# Tuning a minibinder against a DUF2513 protein

The target is a DUF2513 domain-containing protein from Bacillota, and this sequence may be just one domain of it: MIDVFNTEFELLLRILLILNSSGIKKVSSDRIAAIDFITVYGKDFGVSDHNLHGDNDFRFSEFTCRRDLITKAIKTLVIDGLVKVTCLKTGFFYSISDTGRKYCSKFNNTYADAYSAIVENTLTYIDKTSDRYLANQINSYSIIALQG

The starting design is a 72-residue minibinder: SVSEAELRRRLEAFEKALREGKSPKAIRALMRSLGFTEEEILAGEAAAEKMQILREVRKERREEREEEDEDD

Co-folded model of the target and the binder:
């Protein structure tokens, strides 16, 4: 899907906002992608009163394609020093750096505020949910949307 | 309706303007002229602000490194 919201520049912003809201927690790329998807389609998941980018009949295809883009964007953020990577036997995990936190604190715009507010609701919604369970929930939701 | 080629051209113009360091106001004006939705414009303005802040952070880091090199 060709749109503004899936450009590198927009993904870089949203990933930073997710990790800024996650605090010191270390988050996998798959969990970041799930948080972004649930936040963007927050009405569908009950974490917002609207879907931030509108409705999209191709939500499942968008989620799959976006995961690769998110992985590339995270690497950019690590290279820029805004995001830290931790390498564990189970994979790579990410957290915001001190520089990244200061960078986010300088934002003063309506979109970043709206996205971050919904992210806070998303994080509460998934607080005790494993990465595997989240992937299963999104897959189940996407199947229902395709039937729709 | 907007063709895929036209959508690609609109996105390329937007991305070029961001790389060139256009202000959030300039990005808003450009995106309106290209026919983006208000939701897209809000996201684009945020990206422009992000790029401004990132550019300033990168400039400060370069100046700090140049000062350190001069002390050697």
């Amino acid at each position: 899907m060709i749109d503004v919201f899936n450009t590198e520049f927009e993904l870089l912003l949203r990933i930073l906002l997710i990790l800024n809201s996650s605090g010191i927690k270390k988050v996998s790329s798959d969990r970041i992608a799930a948080i972004d998807f649930i936040t963007v389609y927050g009405k569908d998941f009950g974490v917002s009163d609207h879907n931030l980018h509108g409705d999209n009949d191709f939500r499942f295809s968008e989620f799959t394609c976006r995961r690769d883009l998110i992985t590339k964007a995270i690497k950019t953020l690590v290279i820029d020093g805004l995001v830290k990577v931790t390498c564990l036997k189970t994979g790579f995990f990410y957290s915001i750096s001190d520089t990244g936190r200061k960078y986010c604190s300088k934002f003063n715009n309506t979109y970043a505020d709206a996205y971050s507010a919904i992210v806070e609701n998303t994080l509460t919604y998934i607080d005790k949910t494993s990465d595997r369970y989240l992937a299963n929930q999104i897959n189940s939701y996407s199947i229902i949307a395709l039937q729709g | 309706s907007v063709s895929e080629a036209e959508l690609r051209r609109r996105l390329e113009a937007f991305e070029k303007a961001l790389r060139e360091g256009k202000s959030p106001k300039a990005i808003r004006a450009l995106m309106r002229s290209l026919g983006f939705t208000e939701e897209e414009i809000l996201a684009g303005e945020a990206a422009a602000e992000k790029m401004q802040i990132l550019r300033e952070v990168r400039k400060e880091r370069r100046e700090e490194r140049e000062e350190e090199d001069e002390d050697d």

The site combines the target's N-terminal loop (Ile2 to Thr7), a helix bearing Phe9, Glu10, Leu12 and Leu13, a patch around Asp80, and the stretch from Tyr103 to Tyr111. The binder's first two helices meet the N-terminal end, while its third runs across the rest.

Every structure and outcome here comes from comparing computer-predicted complexes, and none is measured. Each mutant alters the binder and is compared with the current lead, the best design up to that point.

## 1. Lys50 to Asn

Lys50, in the third helix, rests against target Leu12, Leu13, Tyr103 and Phe107, with a backbone hydrogen bond to Tyr103. I'd call this mutation a big winner for predicted binding, and it becomes the current lead.

Asn gives up Leu12 but adds a side-chain hydrogen bond to Tyr103, and binder Ala47 settles onto target Phe9 and Glu10. A short, neutral amide probably suits this greasy patch better than a long, charged lysine.

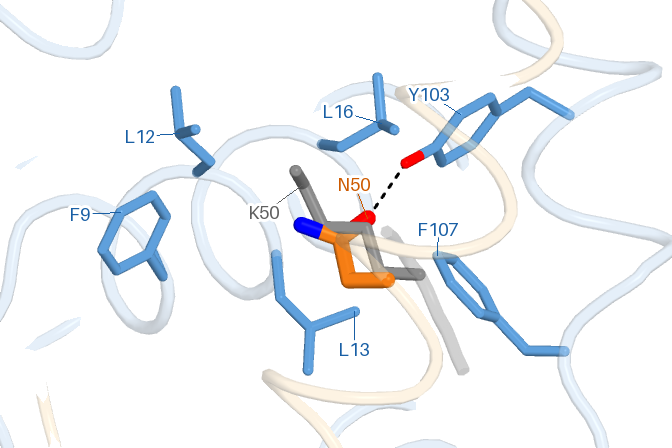
Lys50 to Asn among target Leu13, Tyr103 and Phe107, with the old side chain gray, the new one orange and target residues blue. Here and below, any dashes link polar atoms that lie close in one sampled model; a bond that most other predictions lack is treated as absent in the text.

## 2. Ala47 to Leu, Asn50 to Ala

Ala47 touches target Phe9 and Glu10, while Asn50 meets target Leu13, Tyr103 and Phe107. Predicted affinity declines from the current lead.

Leu47 finds no new partners, and Ala50 loses Leu13 and the side-chain hydrogen bond. Either added bulk or lost contact could be responsible.

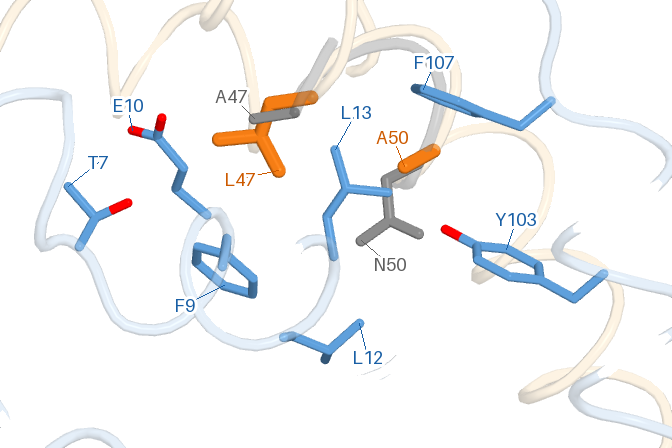
Ala47 to Leu and Asn50 to Ala, near target Phe9, Glu10, Tyr103 and Phe107.

## 3. Leu18 to His, Leu54 to Phe

Leu18, in the first helix, leans on target Phe9, and Leu54, in the third, on target Tyr103. With both changed, the modelled hold is looser.

His18 has no lasting contact. Phe54 trades Tyr103 for target Phe9, Leu12, Leu77, Leu82 and Phe107, but that new hydrophobic company apparently fails to cover the pair's losses.

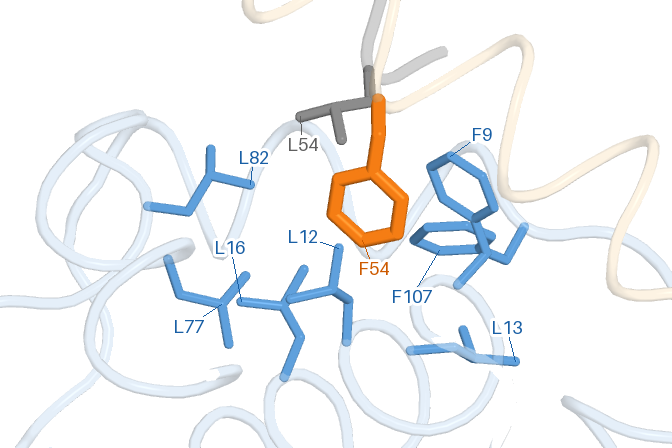
Leu54 to Phe, with target Phe9, Leu12, Leu77, Leu82 and Phe107.

## 4. Leu18 to Asn, Arg58 to Lys

Leu18 covers target Phe9, and Arg58 forms a salt bridge with target Asp80. I'd call this pair a heavy loser for predicted binding.

No reliable bound structure emerges. Asn is a poor partner for an aromatic ring, and Lys keeps the charge without arginine's reach, so both are suspects.

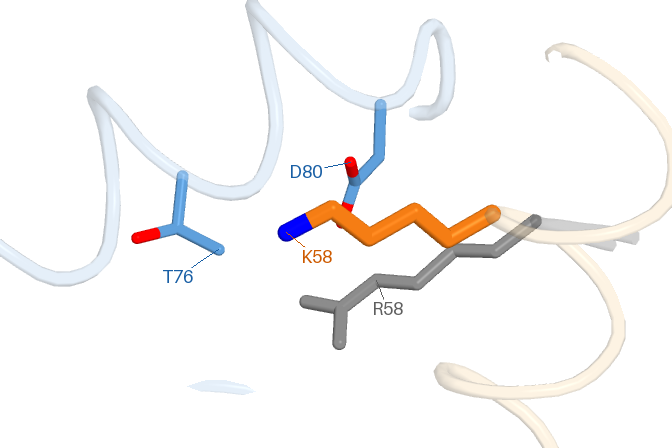
Arg58 to Lys, beside target Thr76 and Asp80.

## 5. Ala43 to Trp

Ala43, early in the third helix, nestles against target Phe5 and Tyr111. Computed affinity falls far below the current lead's.

The mutant has no convincing placement on the target. The likely explanation is that a space suited to a methyl group cannot take an indole ring.

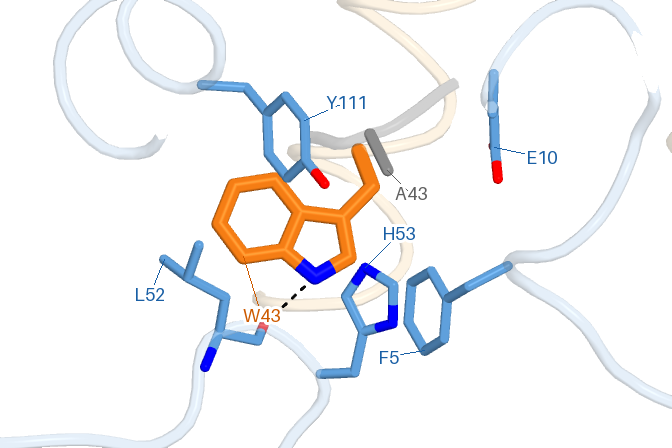
Ala43 to Trp, with target Phe5, Glu10, Leu52, His53 and Tyr111.

## 6. Leu42 to Phe, Arg58 to Tyr

Leu42 lies against target Tyr111, and Arg58 pairs with target Asp80. The expected effect is a much looser hold.

The complex becomes too uncertain to read. Tyr cannot make the salt bridge, and Phe may crowd Tyr111, but their effects cannot be separated.

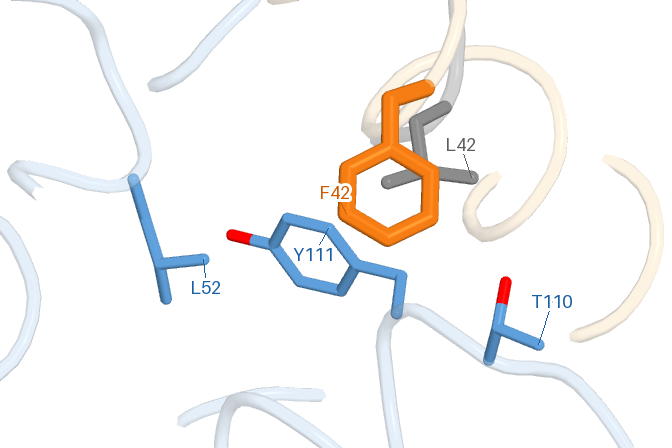
Leu42 to Phe, near target Leu52, Thr110 and Tyr111.

## 7. Glu15 to Asp, Ala43 to Gly

Glu15, in the first helix, reaches target Thr7, while Ala43 meets target Phe5 and Tyr111. I'd call this mutant a loser for modelled binding.

Asp15 has no dependable partner, and Gly43 only grazes target Glu10 and Tyr111. Both shortenings seem to sacrifice packing, and glycine may also weaken the helix.

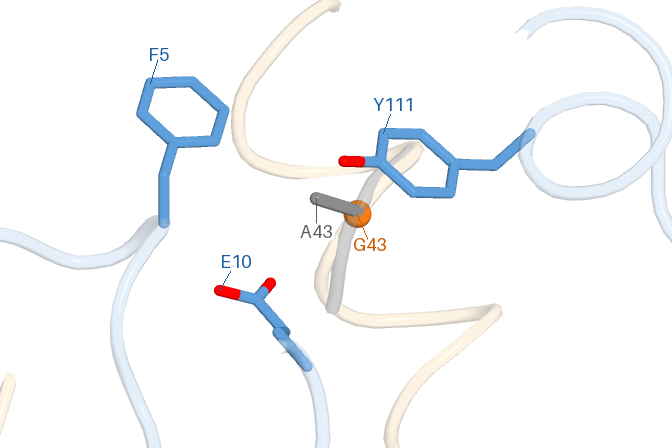
Ala43 to Gly, with target Phe5, Glu10 and Tyr111.

## 8. Ala43 to Leu, Val57 to Met

Ala43 sits against target Phe5 and Tyr111, and Val57, farther along the same helix, against target Tyr103. Predicted affinity drops steeply from the current lead.

There is no trustworthy arrangement to inspect. Crowding at position 43 would fit the Trp result, though Met57 may contribute.

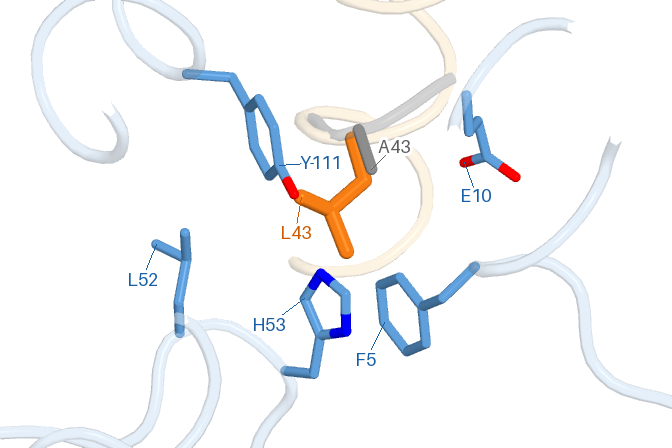
Ala43 to Leu, laid onto the earlier design's pose, with target Phe5, Glu10 and Tyr111.

## 9. Asn50 to Ala, Ile53 to Trp

Asn50 hydrogen-bonds to target Tyr103, and Ile53 lies across target Tyr103, Lys106 and Phe107. The computed hold is neither tighter nor looser, so the current lead stays.

Ala50 loses the side-chain bond but keeps target Leu13 and Phe107, while Trp53 retains isoleucine's partners. Position 53 evidently has room for a ring, which might offset a loss at 50.

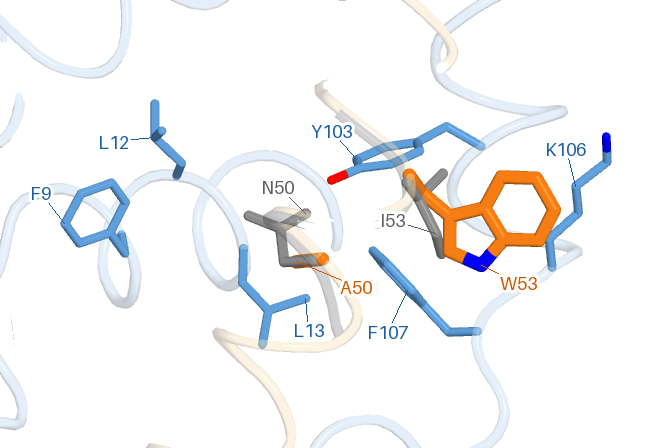
Asn50 to Ala and Ile53 to Trp, with target Leu13, Tyr103, Lys106 and Phe107.

## 10. Glu4 to Ile, Glu49 to Met

Glu4, near the binder's start, just brushes target Ile2. Glu49 touches target Phe107 and hydrogen-bonds to the target's Asn108 backbone and Asn109. I'd call the combination a loser for predicted binding.

Ile4 finds no stable contact. Met49 still touches Phe107 and Asn109 but makes neither hydrogen bond, suggesting that this loop prefers a polar partner.

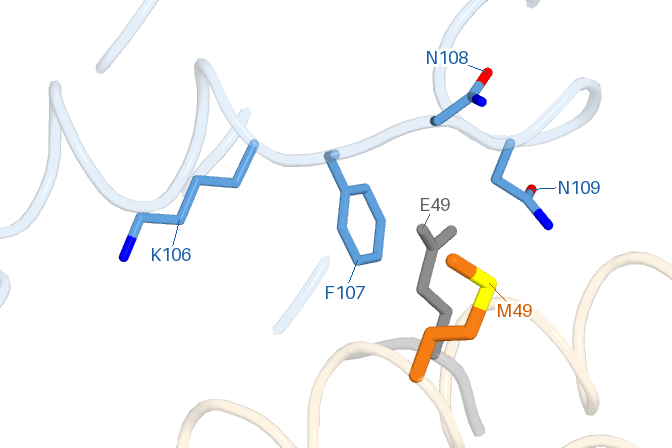
Glu49 to Met, facing target Phe107, Asn108 and Asn109.

## 11. Arg8 to Gln, Ala43 to Leu

Arg8, in the first helix, makes glancing contact with target Ile2, and Ala43 adjoins target Phe5 and Tyr111. Modelled affinity declines sharply.

The binding geometry is left unresolved. Leu43 has now fared badly alongside different mutations, making its bulk the likelier cause.

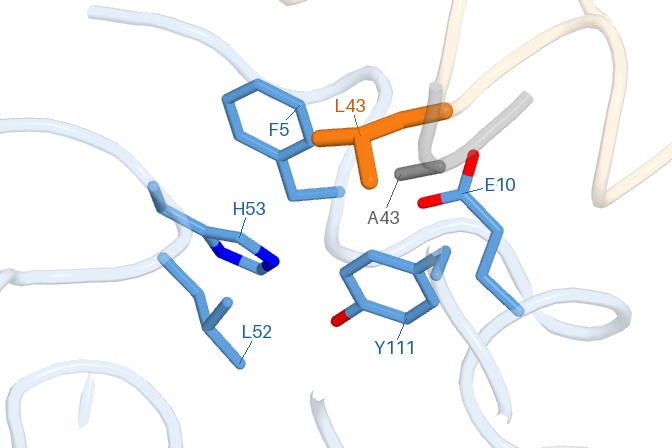
Ala43 to Leu, with target Phe5, Glu10, Leu52, His53 and Tyr111.

## 12. Glu4 to Trp

Glu4 sits at the interface's edge, hardly reaching target Ile2. Changing it gives a looser predicted hold.

Trp does lie against Ile2, but binder Phe14 slips off target Thr7 and Glu10, and other contacts come and go. These shifts offer no clear explanation.

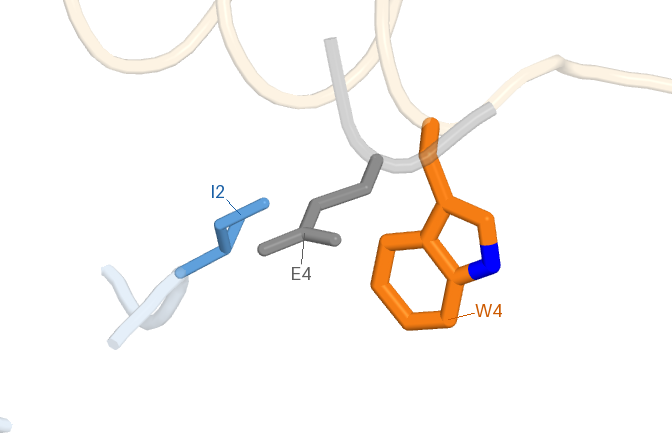
Glu4 to Trp, beside target Ile2.

## 13. Phe36 to Tyr, Glu39 to Ala

Phe36, in the loop before the third helix, rests on target Val4. Glu39 skims target Phe5, Leu52 and Gly54. I'd call this pair a winner for predicted binding, and it becomes the current lead.

Tyr36 keeps Val4, and Ala39 only brushes Phe5. Elsewhere, binder Glu15 gains target Phe9 and binder Met31 gains Val4, though other contacts fade. Shedding a poorly used charge may help, but neither mutation is tested alone.

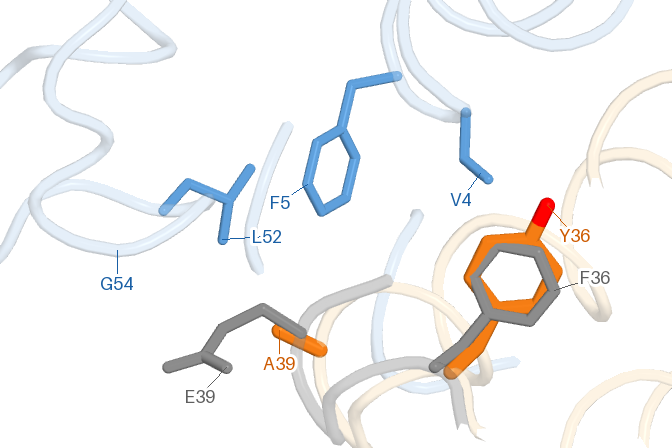
Phe36 to Tyr and Glu39 to Ala, with target Val4, Phe5, Leu52 and Gly54.

## 14. Glu15 to Asp, Glu40 to Gly

Glu15 spans target Thr7 and Phe9, while Glu40, in the third helix, lies against target Val4 and Phe5. Expected affinity falls well short of the current lead's.

Asp15 keeps only Thr7, Gly40 scarcely meets target Asp3 and Phe5, and binder Phe14 and Met31 leave Val4. The glutamates probably contribute through their carbon stems, which can cover hydrophobic surface.

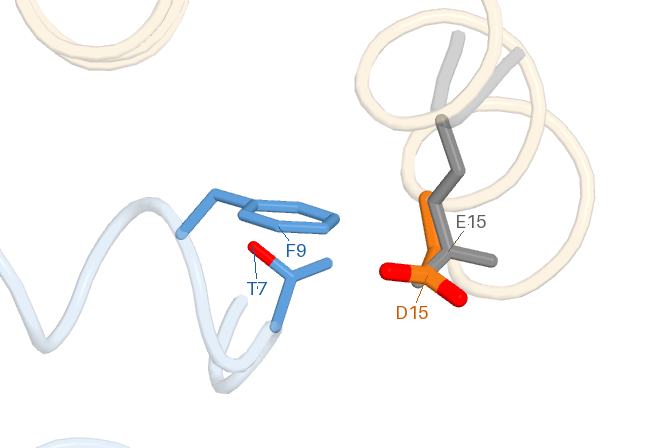
Glu15 to Asp, with target Thr7 and Phe9.

## 15. Glu40 to Asp, Ala43 to Ser

Both positions touch target Phe5, with Glu40 also on target Val4 and Ala43 on target Tyr111. The modelled hold becomes far looser.

Asp40 has no consistent contact. Ser43 keeps Tyr111 and hydrogen-bonds to target Glu10, but binder Gly44 loses its backbone bond to that residue. Swapping bonds while uncovering Phe5 looks like a poor trade.

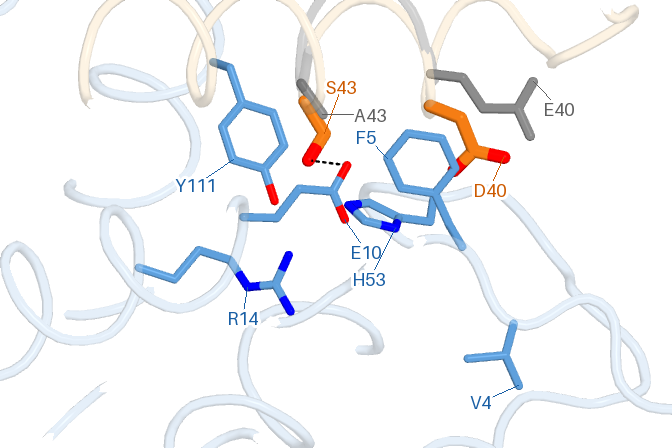
Glu40 to Asp and Ala43 to Ser, with target Val4, Phe5, Glu10 and Tyr111.

## 16. Gly44 to Tyr, Glu49 to Leu

Gly44 makes a backbone hydrogen bond to target Glu10, and Glu49 bonds to target Asn108 and Asn109. I'd call this mutant a major loser for computed binding.

No credible complex results. Tyr may obstruct the close approach that glycine allows, and a leucine side chain cannot hydrogen-bond, so either could be at fault.

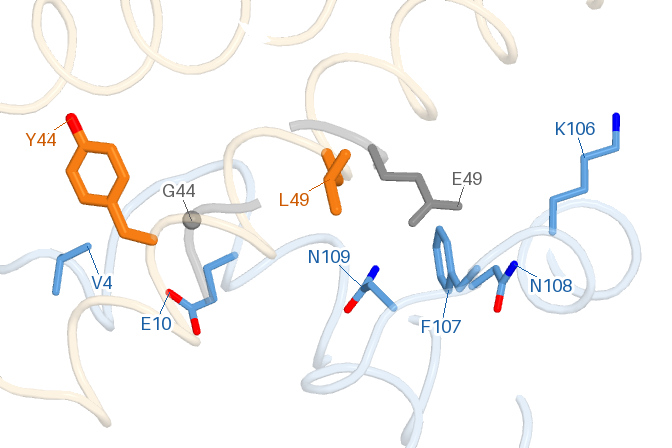
Gly44 to Tyr and Glu49 to Leu, with target Val4, Glu10, Asn108 and Asn109.

## 17. Glu49 to Gln, Val57 to Thr

Glu49 engages target Phe107, Asn108 and Asn109, while Val57 touches target Leu82 and Tyr103. Predicted affinity improves, and this mutant takes over as the current lead.

Gln49 preserves both hydrogen bonds and adds packing against Asn108. Thr57 keeps only Tyr103, and binder Asn50 regains its bonds to that tyrosine, which had lapsed in the previous lead. Both mutations conserve shape, perhaps refining polarity without disturbing the fit, and the credit cannot be divided.

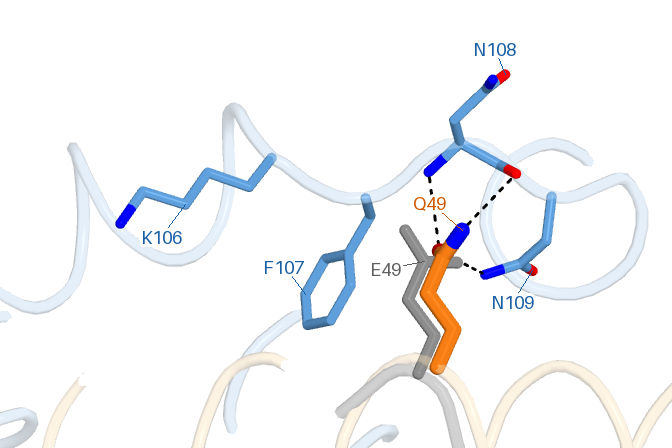
Glu49 to Gln, facing target Phe107, Asn108 and Asn109.

## 18. Thr57 to Ile

Thr57 rests on target Tyr103. Replacing it leaves the predicted hold much looser.

Ile still touches Tyr103, but binder Leu54 loses its backbone hydrogen bond to it. A side chain larger than Val or Thr may nudge the helix away, although the visible change is small for such a drop.

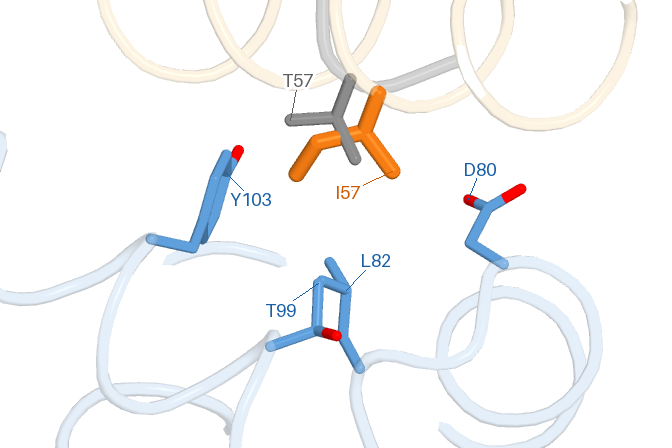
Thr57 to Ile, with target Asp80, Leu82, Thr99 and Tyr103.

## 19. Asn50 to Leu

Asn50 touches target Leu13 and Phe107 and hydrogen-bonds to target Tyr103 through both backbone and side chain. I'd call this mutation a loser for predicted binding.

Leu adds target Leu12 but loses both bonds, and binder Gln49 lets go of target Asn108. Extra hydrophobic contact seems not to replace that polar anchoring, although Ala was tolerated here alongside Trp53.

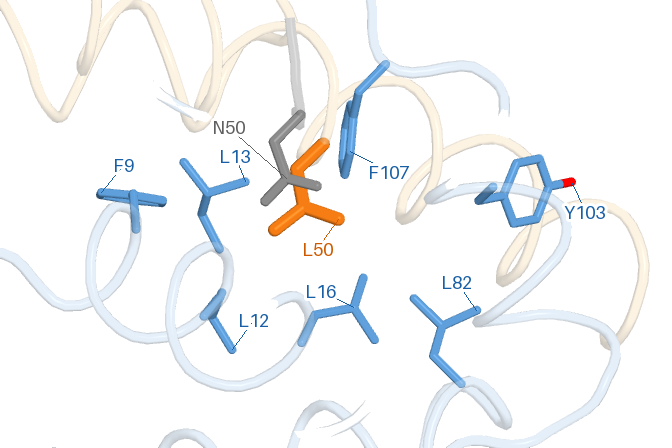
Asn50 to Leu, with target Leu12, Leu13, Tyr103 and Phe107.

## What this target wants

The best design overall is mutant 17, which carries Tyr36, Ala39, Gln49, Asn50 and Thr57. It has a confidently modelled interface and is predicted to bind far better than the start.

Its sequence is: SVSEAELRRRLEAFEKALREGKSPKAIRALMRSLGYTEAEILAGEAAAQNMQILRETRKERREEREEEDEDD

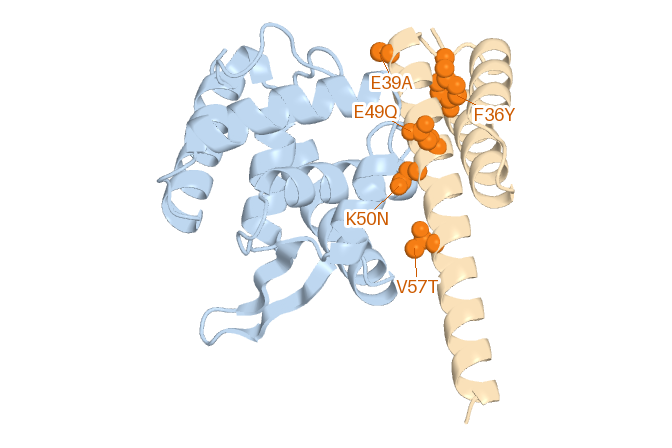
The final complex, with the target pale blue, the binder pale orange and side chains that differ from the start as orange spheres.

The predictions favor a third helix that lies close to the target and bonds to it through neutral polar groups. The clearest gain is Asn50, hydrogen-bonded to target Tyr103, where Lys and Leu both do worse. Position 49 appears to want Gln or Glu facing target Asn108 and Asn109. Ile53 and Leu54 supply hydrophobic cover around Tyr103, and Arg58 pairs with target Asp80.

Small residues are favored where the chains come close: Ala43 against target Phe5 and Tyr111, Gly44 at target Glu10, Ala47 at target Phe9, and Thr or Val at 57. Toward the target's N-terminus, the preferred designs keep Leu18 and Glu15 on Phe9, Glu40 on Phe5, and an aromatic residue at 36 on Val4.

The predictions argue most directly against bulk at 43 and 57. Paired mutations also caution against shortening the glutamates at 15 and 40, making 18 polar or 49 hydrophobic, and replacing Arg58. A new contact is not enough by itself, since several mutants gain one and are still predicted to bind less well.